Client: My binder covers a mostly helical surface, drawn from both ends of the target's chain, where hydrophobic side chains lie among arginines. The target is a SirB1 N-terminal domain-containing protein from Actinomycetota.

Target sequence: MDVFREFAQLMADRGVEPQLDLACALISNAGDPTHSVDSVLAAVDKISKEVIADDVPSMMKVLFSPREFFGNSMNYDDPANSLLGNVIESKLGIPISLSVLALSVAERKGFSMFGVGMPGHYLCATIAANGDPVYFDPFHGSGTLTASDCRSLYEGLTGLANWSGEFLNPATSRLTVIRILANLKSIYRRKGDVEGIRWVMRMRLAIPEIAASETTEFARLVRGSN

Starting minibinder, 93 residues: MSKEMKILDILVDFAEYSLIVADVKIENAKKKGNKNVKIAEDLYNELSEVYDILKDEYNETVGDNVGMTEEELIDYGDQIEELYLSLIKVLEE

Structure prediction before any mutation:
């Protein structure tokens, strides 16, 4: 109850960006109560102190080396891959959760990074000294990507020819939180995990951008519960 | 679980969490001087009454023997949806 109310307070005003790692720690506790909000945030603090890096590219090399954080291709549909506490514990995640970790460490180090909500594969980015964006895909490794590399990744993953440069626009923290919860809801739905669907729907009710549609979906759930 | 017990369990959950969100929004609306706070509080109280009815039935149910019909439970779901969406709309902006 306290975690849900705190999340509702954090997300209540669609004009205000939440602290991203706090929002994700609240989601993580809702999905796995063994990882308290404070313990998740303390773990991000610890990682940030242990990473020695002068810039974003060097930070990404330390965080996403083969011996550190990595994409969970073997168990991609494990809901734990979306829960920040579980990601930190296992060192495995999906594109969006690994990007949240990167963004959270960058913030603590005073580095400028932003999320990139590319359809099908979330990324993160920084602005290089020459003013050009540089992209990263922590799911597949620590290397840098150009916009052209991102397009190739998109086309390879989706098989679609509908690329738009707008796919690389910065993602807000609000949109990132919404996408994490949408991904979790989809995973729990595919697994038939009723309790997982339920806690995710609770959190989505608290987000003004989607509350109306979630309320209607909940009412339909009652009518179609047979 | 019976069909009625599954629905009742969902409804209690939905009403409870809708009330928590509504309370947060009313609290914020008061801080901002929203002119519709009293209307939102009245809607909150109506939603709270629906919650109390459903919660009492949930707590009184032994096994799968719910004392409400599926039709009655669906009606409560429609009431929760209407009350919550009206409250959110009244405080919008």
């Amino acid at each position: 109850m306290d975690v849900f109310r705190e999340f509702a307070q954090l997300m209540a005003d669609r004009g205000v960006e939440p602290q991203l790692d706090l929002a994700c720690a609240l989601i993580s506790n809702a999905g796995d109560p063994t990882h308290s909000v404070d313990s998740v945030l303390a773990a991000v603090d610890k990682i940030s102190k242990e990473v020695i890096a002068d810039d974003v590219p060097s930070m990404m090399k330390v965080l996403f080396s083969p011996r550190e954080f990595f994409g969970n291709s073997m168990n991609y549909d494990d809901p734990a891959n979306s829960l920040l506490g579980n990601v930190i514990e296992s060192k495995l995640g999906i594109p969006i959760s690994l990007s949240v970790l990167a963004l959270s460490v960058a913030e603590r180090k005073g580095f400028s990074m932003f999320g990139v909500g590319m359809p099908g594969h979330y990324l993160c980015a920084t602005i290089a000294a020459n003013g050009d964006p540089v992209y990263f895909d922590p799911f597949h490794g620590s290397g840098t990507l150009t916009a052209s590399d991102c397009r190739s990744l998109y086309e390879g993953l989706t098989g679609l020819a509908n690329w738009s440069g707008e796919f690389l626009n910065p993602a807000t923290s609000r949109l990132t939180v919404i996408r994490i919860l949408a991904n979790l809801k989809s995973i729990y739905r595919r697994k038939g995990d009723v309790e997982g669907i339920r806690w995710v729907m609770r959190m989505r009710l608290a987000i003004p951008e989607i509350a109306a549609s979630e309320t209607t979906e909940f009412a339909r759930l009652v009518r179609g519960s047979n | 679980m019976s069909k009625e017990m599954k629905i009742l369990d969902i409804l209690v959950d939905f009403a409870e969490y809708s009330l928590i969100v509504a309370d947060v929004k009313i609290e914020n609306a008061k801080k901002k001087g929203n002119k519709n706070v009293k209307i939102a509080e009245d809607l909150y109280n109506e939603l709270s009454e629906v919650y109390d009815i459903l919660k009492d039935e949930y707590n009184e149910t032994v096994g799968d023997n719910v004392g409400m019909t599926e039709e009655e439970l669906i009606d409560y779901g429609d009431q929760i949806e209407e009350l919550y969406l009206s409250l959110i709309k009244v405080l919008e902006e």

How does it sit?

Consultant: The binder's helix 1 runs across the target's F4, F218 and V222 and meets its R5, R198 and R202. Helix 3 lies against the target's A212, T215 and R223. Nothing here comes from the lab: structures and outcomes alike are computed predictions. Each round is compared with the working design, the best one so far.

Client: The first round is K6E, in helix 1. What happens?

Consultant: It is predicted to boost binding greatly, and it enters the working design. Neither lysine nor glutamate holds a steady contact with the target, so contacts don't explain the gain. Possibly the more negative charge suits this arginine-rich surface from a distance.

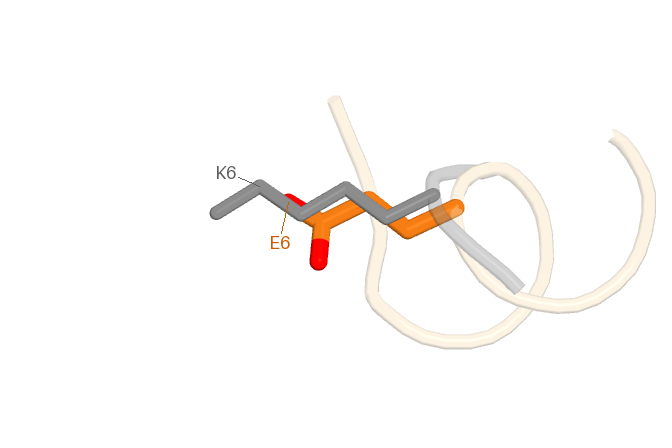
K6E, with no target residue near enough to draw; close-ups show old side chains in gray, new ones in orange and target residues in blue. Each close-up shows one of several predicted models, with close polar atoms joined by dashes; some don't hold up in repeat predictions, and the text doesn't count them.

Client: What about I20L, further along that helix?

Consultant: Predicted affinity holds about level, so isoleucine stays. Leucine, equally large and hydrophobic, rests on the same target residues, M1, F4 and R5, although the binder's V21 loses touch with F4.

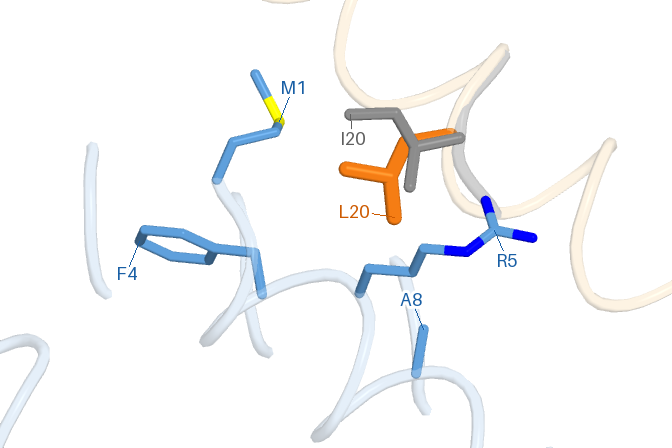
I20L beside the target's M1, F4, R5 and A8.

Client: And D78M, in helix 3?

Consultant: That ranks far lower and is dropped. The aspartate forms a salt bridge with the target's R223, which methionine only grazes. A neutral side chain cannot balance the arginine's charge, the likely reason for the loss.

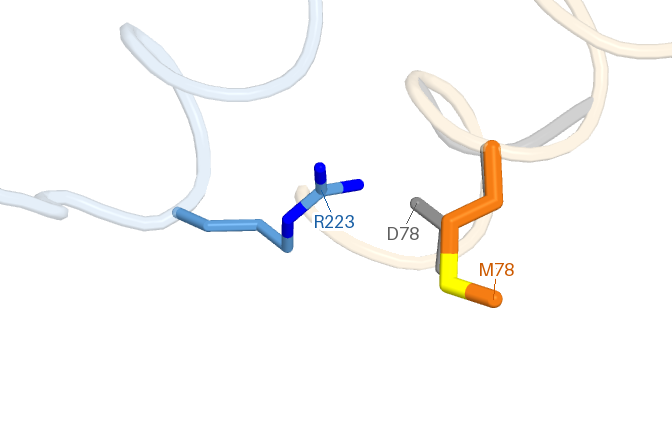
D78M with the target's R223.

Client: How does D13Q fare, in helix 1?

Consultant: Predicted affinity falls sharply. The binder's D13 lies against the target's R198 and makes salt bridges with both R198 and R202. With glutamine, no reliable binding arrangement emerges. The replacement both removes charge and adds length, so either could be responsible.

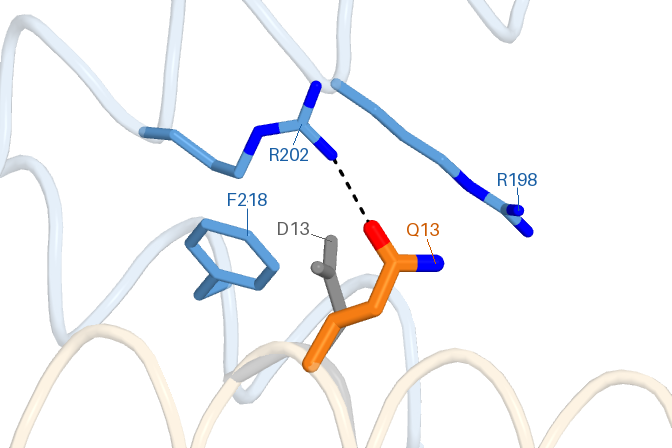
D13Q near the target's R198, R202 and F218.

Client: Then D13N?

Consultant: It too is expected to hurt badly, and aspartate remains. Instead of bridging the arginines, asparagine just brushes the target's A182, with the binder docked differently. Since asparagine is nearly the size of aspartate, the two replacements together suggest that negative charge anchors this spot.

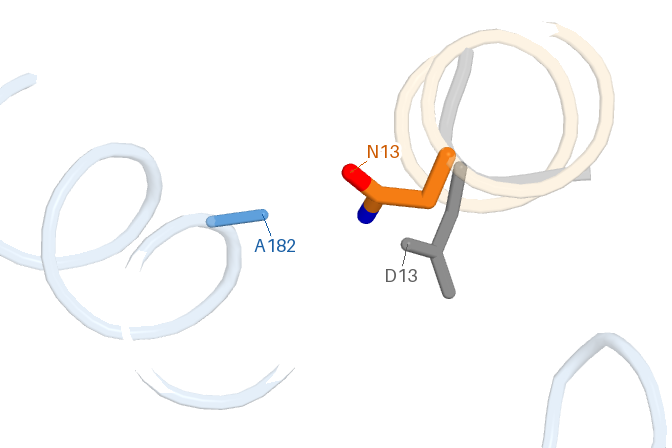
D13N near the target's A182, with the old binder laid onto the new pose.

Client: What do E81Q and Y84L do together in helix 3?

Consultant: The pair ranks lower and is set aside. Glutamine keeps the glutamate's hydrogen bond to the target's T216 and adds one to T215, but leaves A219. Tyrosine had touched the target's T215 and hydrogen-bonded to the backbone of L205; leucine simply leans on L205. The binder's F14 also trades the target's A219 for L205. The cost cannot be assigned to either replacement alone.

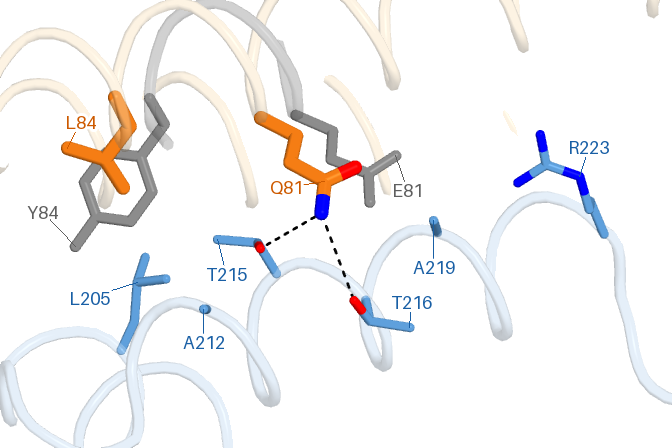
E81Q and Y84L among the target's L205, T215, T216 and A219.

Client: Back in helix 1, what of I20F?

Consultant: It is predicted to diminish binding severely, so it goes no further. Isoleucine fits against the target's M1, F4 and R5, whereas phenylalanine leaves the complex without a trustworthy pose. Given that leucine is tolerated, the rigid ring is probably too bulky.

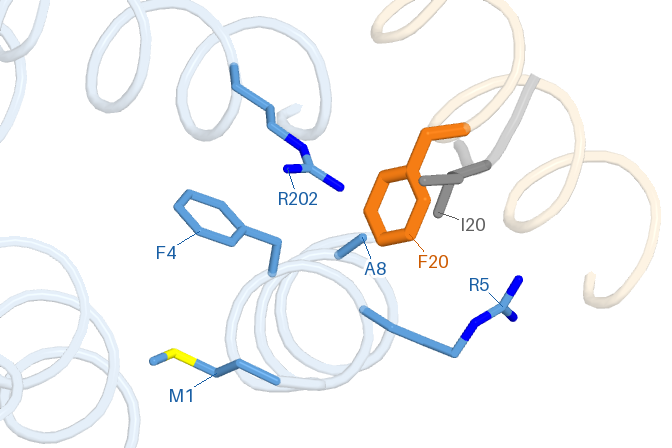
I20F beside the target's M1, F4, R5 and R202.

Client: And I10L, in the same helix?

Consultant: Predicted affinity rises, and L10 joins the working design. At this stage isoleucine contacts only the target's V222, while leucine reaches F218 and L221 too. Branching farther from the backbone may fit this hydrophobic patch better. Elsewhere, the binder's E16 meets the target's M1, and its E81 gains a salt bridge with R223.

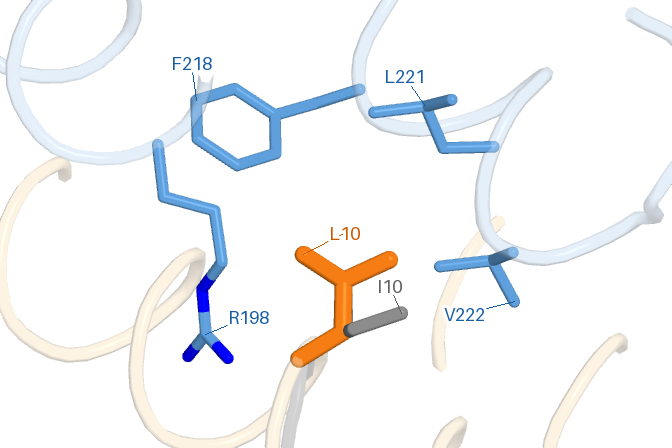
I10L with the target's R198, F218, L221 and V222.

Client: Where does L73H, in helix 3, come out?

Consultant: It ranks lower, so leucine is retained. Both side chains merely skim the target's V222, which explains little. However, the binder's E16 loses the target's M1, and its E81 loses R223. The more polar histidine may disturb how the binder's helices sit.

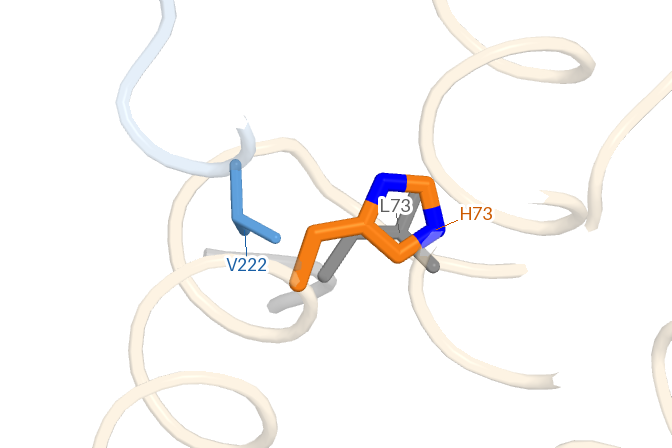
L73H near the target's V222.

Client: What is the prediction for E81K?

Consultant: Expect it to hurt greatly; glutamate stays. E81 lies against the target's T215 and A219, hydrogen-bonds to T216 and pairs with R223. With lysine the binder adopts another pose, where the side chain hydrogen-bonds to the backbone of the target's N162 and W163. Repulsion from R223 plausibly disfavors the original placement.

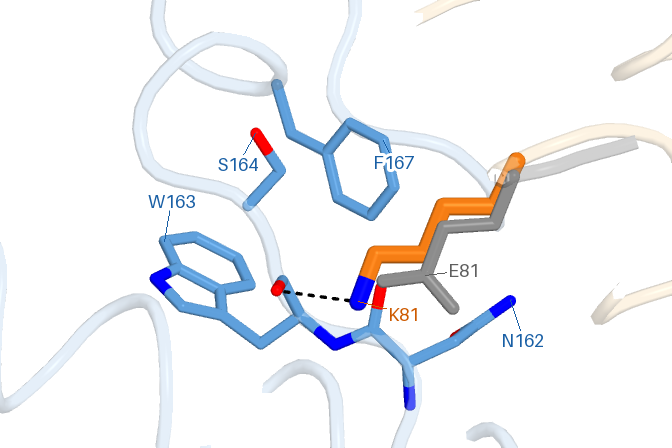
E81K near the target's N162 and W163, with the old binder laid onto the new pose.

Client: Next is K25L, in helix 1.

Consultant: This one is expected to help, and it is carried forward. Lysine hardly reaches the target's A12 and P208, but leucine settles against A12, whose methyl group presumably suits a nonpolar neighbor. The binder's I88 also gains the target's A211 and A212, though its E16 loses M1.

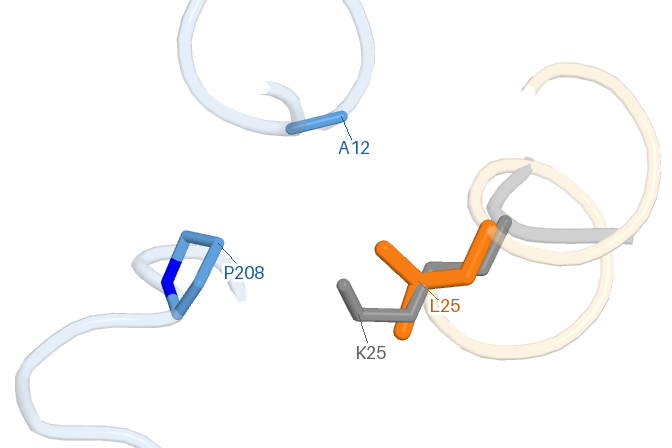
K25L with the target's A12 and P208.

Client: How about its neighbor, with V24L?

Consultant: Predicted affinity falls, and valine is kept. Valine nestles against the target's R5, A8 and Q9; leucine retains only A8 and Q9. The binder's E27 loses its salt bridge to the target's R5, while its L25 and I88 part from A12 and A212, respectively. The larger side chain may be nudging the binder away.

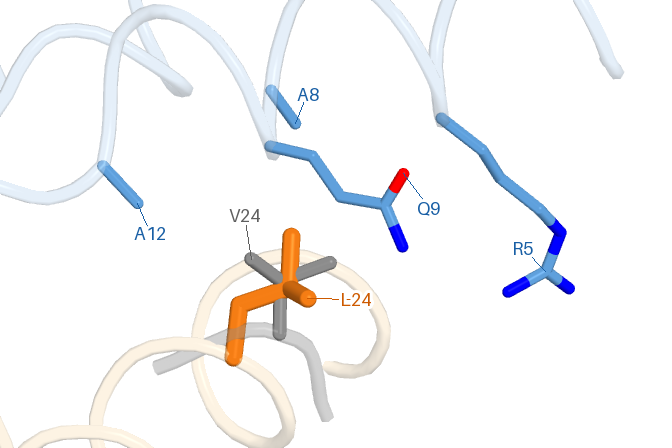
V24L beside the target's R5, A8, Q9 and A12.

Client: Suppose F14Y and I20E go into helix 1 together.

Consultant: The ranking is essentially unchanged, and neither is adopted. Tyrosine keeps phenylalanine's contacts with the target's F218 and A219, and hydrogen-bonds to T215. Glutamate gives up isoleucine's packing on the target's M1, F4 and R5 for a salt bridge with R202, but sits near the like-charged D2. Meanwhile the binder's D13 loses its own bridge to R202, and its Y17 swaps the target's F4 for F218. Gains and losses may cancel.

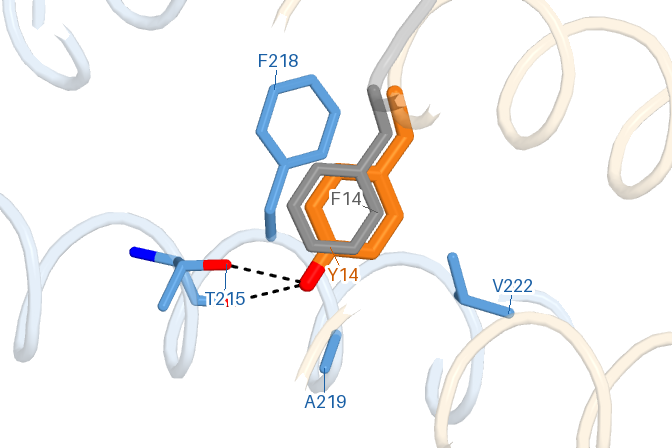
F14Y among the target's T215, F218, A219 and V222.

Client: What does V24M do?

Consultant: It is predicted to diminish binding strongly and is discarded. Methionine still touches the target's R5, A8 and Q9, as valine does, yet the binder's L25, E27 and I88 lose the same contacts as with V24L. Both larger side chains rank below valine, which suggests limited room, although the contacts don't show why methionine costs more.

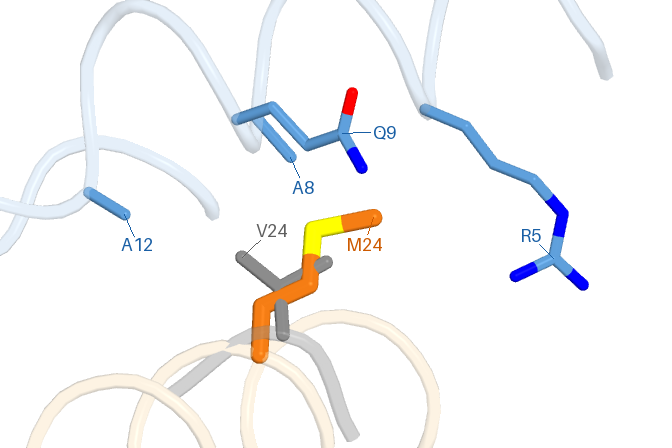
V24M beside the target's R5, A8, Q9 and A12.

Client: And N28L in helix 1, combined with Y84M in helix 3?

Consultant: Together they rank higher, and both enter the working design. Asparagine scarcely meets the target's A12, whereas leucine covers A12 and the target's own D13. Methionine lies against the target's T215, as tyrosine does. The binder's V21 gains the target's L205 and its E81 adds packing against T216, while its L25 and I88 release A12 and A212. Better nonpolar coverage may be the reason, but neither replacement can take the credit alone.

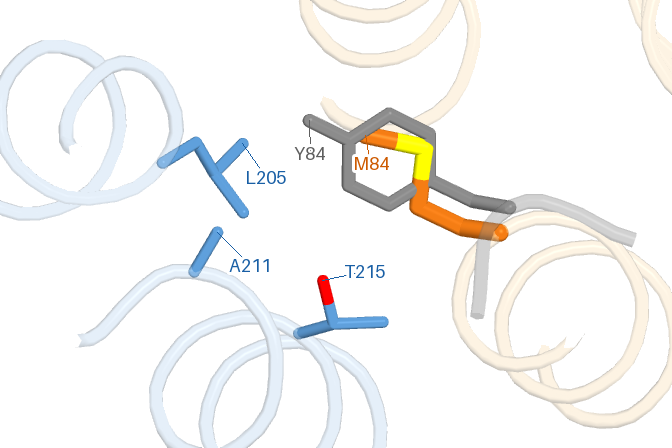
Y84M with the target's L205, A211 and T215.

Client: What follows from D9S, in helix 1?

Consultant: No real change in binding is predicted, so aspartate stays. Its salt bridge with the target's R198 gives way to hydrogen bonds from serine to that same arginine. These apparently compensate, making charge less important here than at the binder's position 13.

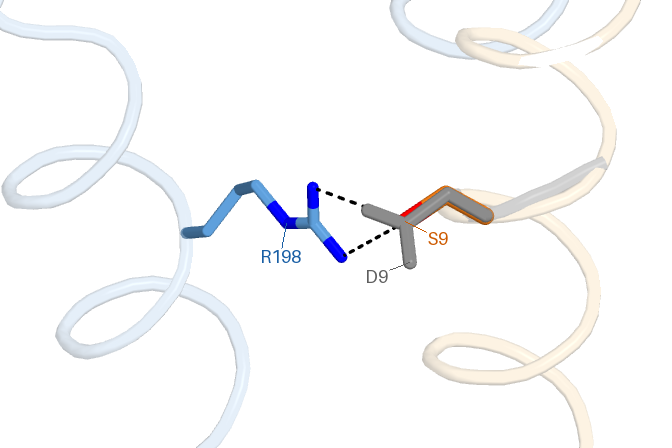
D9S with the target's R198.

Client: How does I20L do when paired with I88V, in helix 3?

Consultant: The pair ranks about level and is not taken up. Leucine keeps the target's F4 and R5 but leaves M1, and the shorter valine nearly loses isoleucine's contact with the target's A211. The binder's L25 regains the target's A12, while its E81 packs less against T216. These small shifts seem to matter little overall.

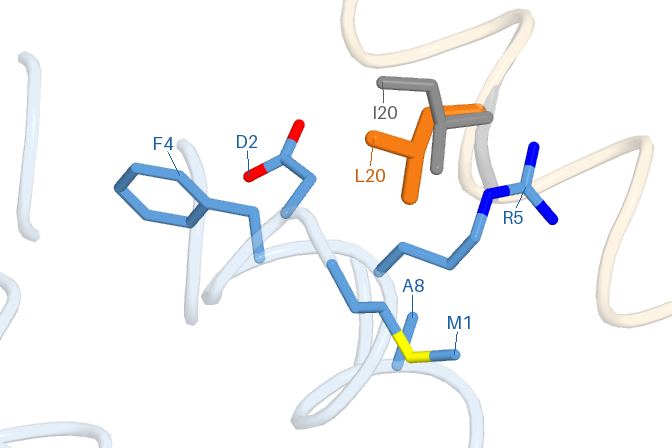
I20L beside the target's M1, D2, F4, R5 and A8.

Client: And F14W, in helix 1?

Consultant: Predicted affinity barely moves, and phenylalanine remains. Tryptophan covers the same target residues, T215, F218 and A219, and extends to V222. The binder's L10 and L25 gain the target's F218 and A12, respectively, while its E81 again packs less against T216. There seems to be room for a larger ring, but no reward for it.

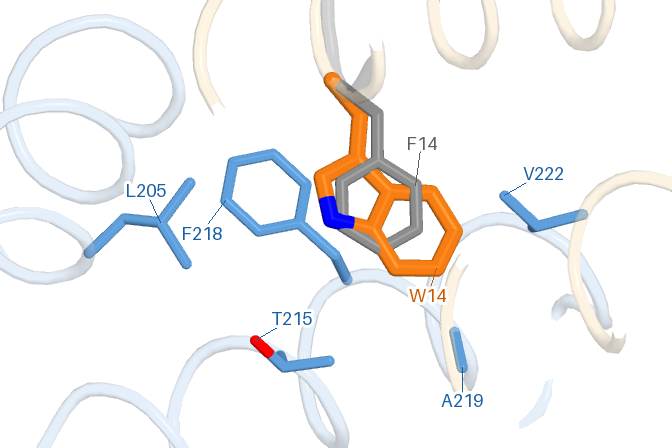
F14W among the target's L205, T215, F218, A219 and V222.

Client: Which design comes out best overall?

Consultant: The one carrying K6E, I10L, K25L, N28L and Y84M. It ranks far higher than the start, and its interface is predicted with confidence, though whether it really binds is unknown.

Its sequence is: MSKEMEILDLLVDFAEYSLIVADVLIELAKKKGNKNVKIAEDLYNELSEVYDILKDEYNETVGDNVGMTEEELIDYGDQIEELMLSLIKVLEE

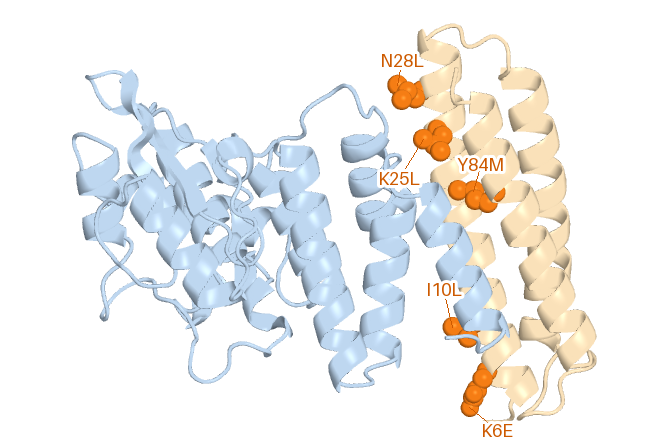
The final complex, with the target in pale blue, the binder in pale orange and side chains that differ from the start as orange spheres.

Client: So what does this target want from a binder?

Consultant: The predictions favor acidic side chains facing its arginines: the binder's D13 against R198 and R202, and its D78 and E81 against R223. Glutamate is also favored over lysine at binder position 6, despite making no steady contact, while position 9 accepts serine.

Between the charges, they favor well-fitted hydrophobic side chains. On the binder, that means leucine at 10 against the target's L221 and V222, an aromatic ring at 14 over F218, isoleucine or leucine at 20 against F4, and a small valine at 24 against A8. Leucine at binder position 25, near the target's A12, is expected to help, as are leucine at 28 and methionine at 84 as a pair.

On the same computed evidence, avoid neutralizing the binder's D13 or D78, placing a positive charge at 81 or histidine at 73, and crowding the interface with phenylalanine at 20 or larger side chains at 24.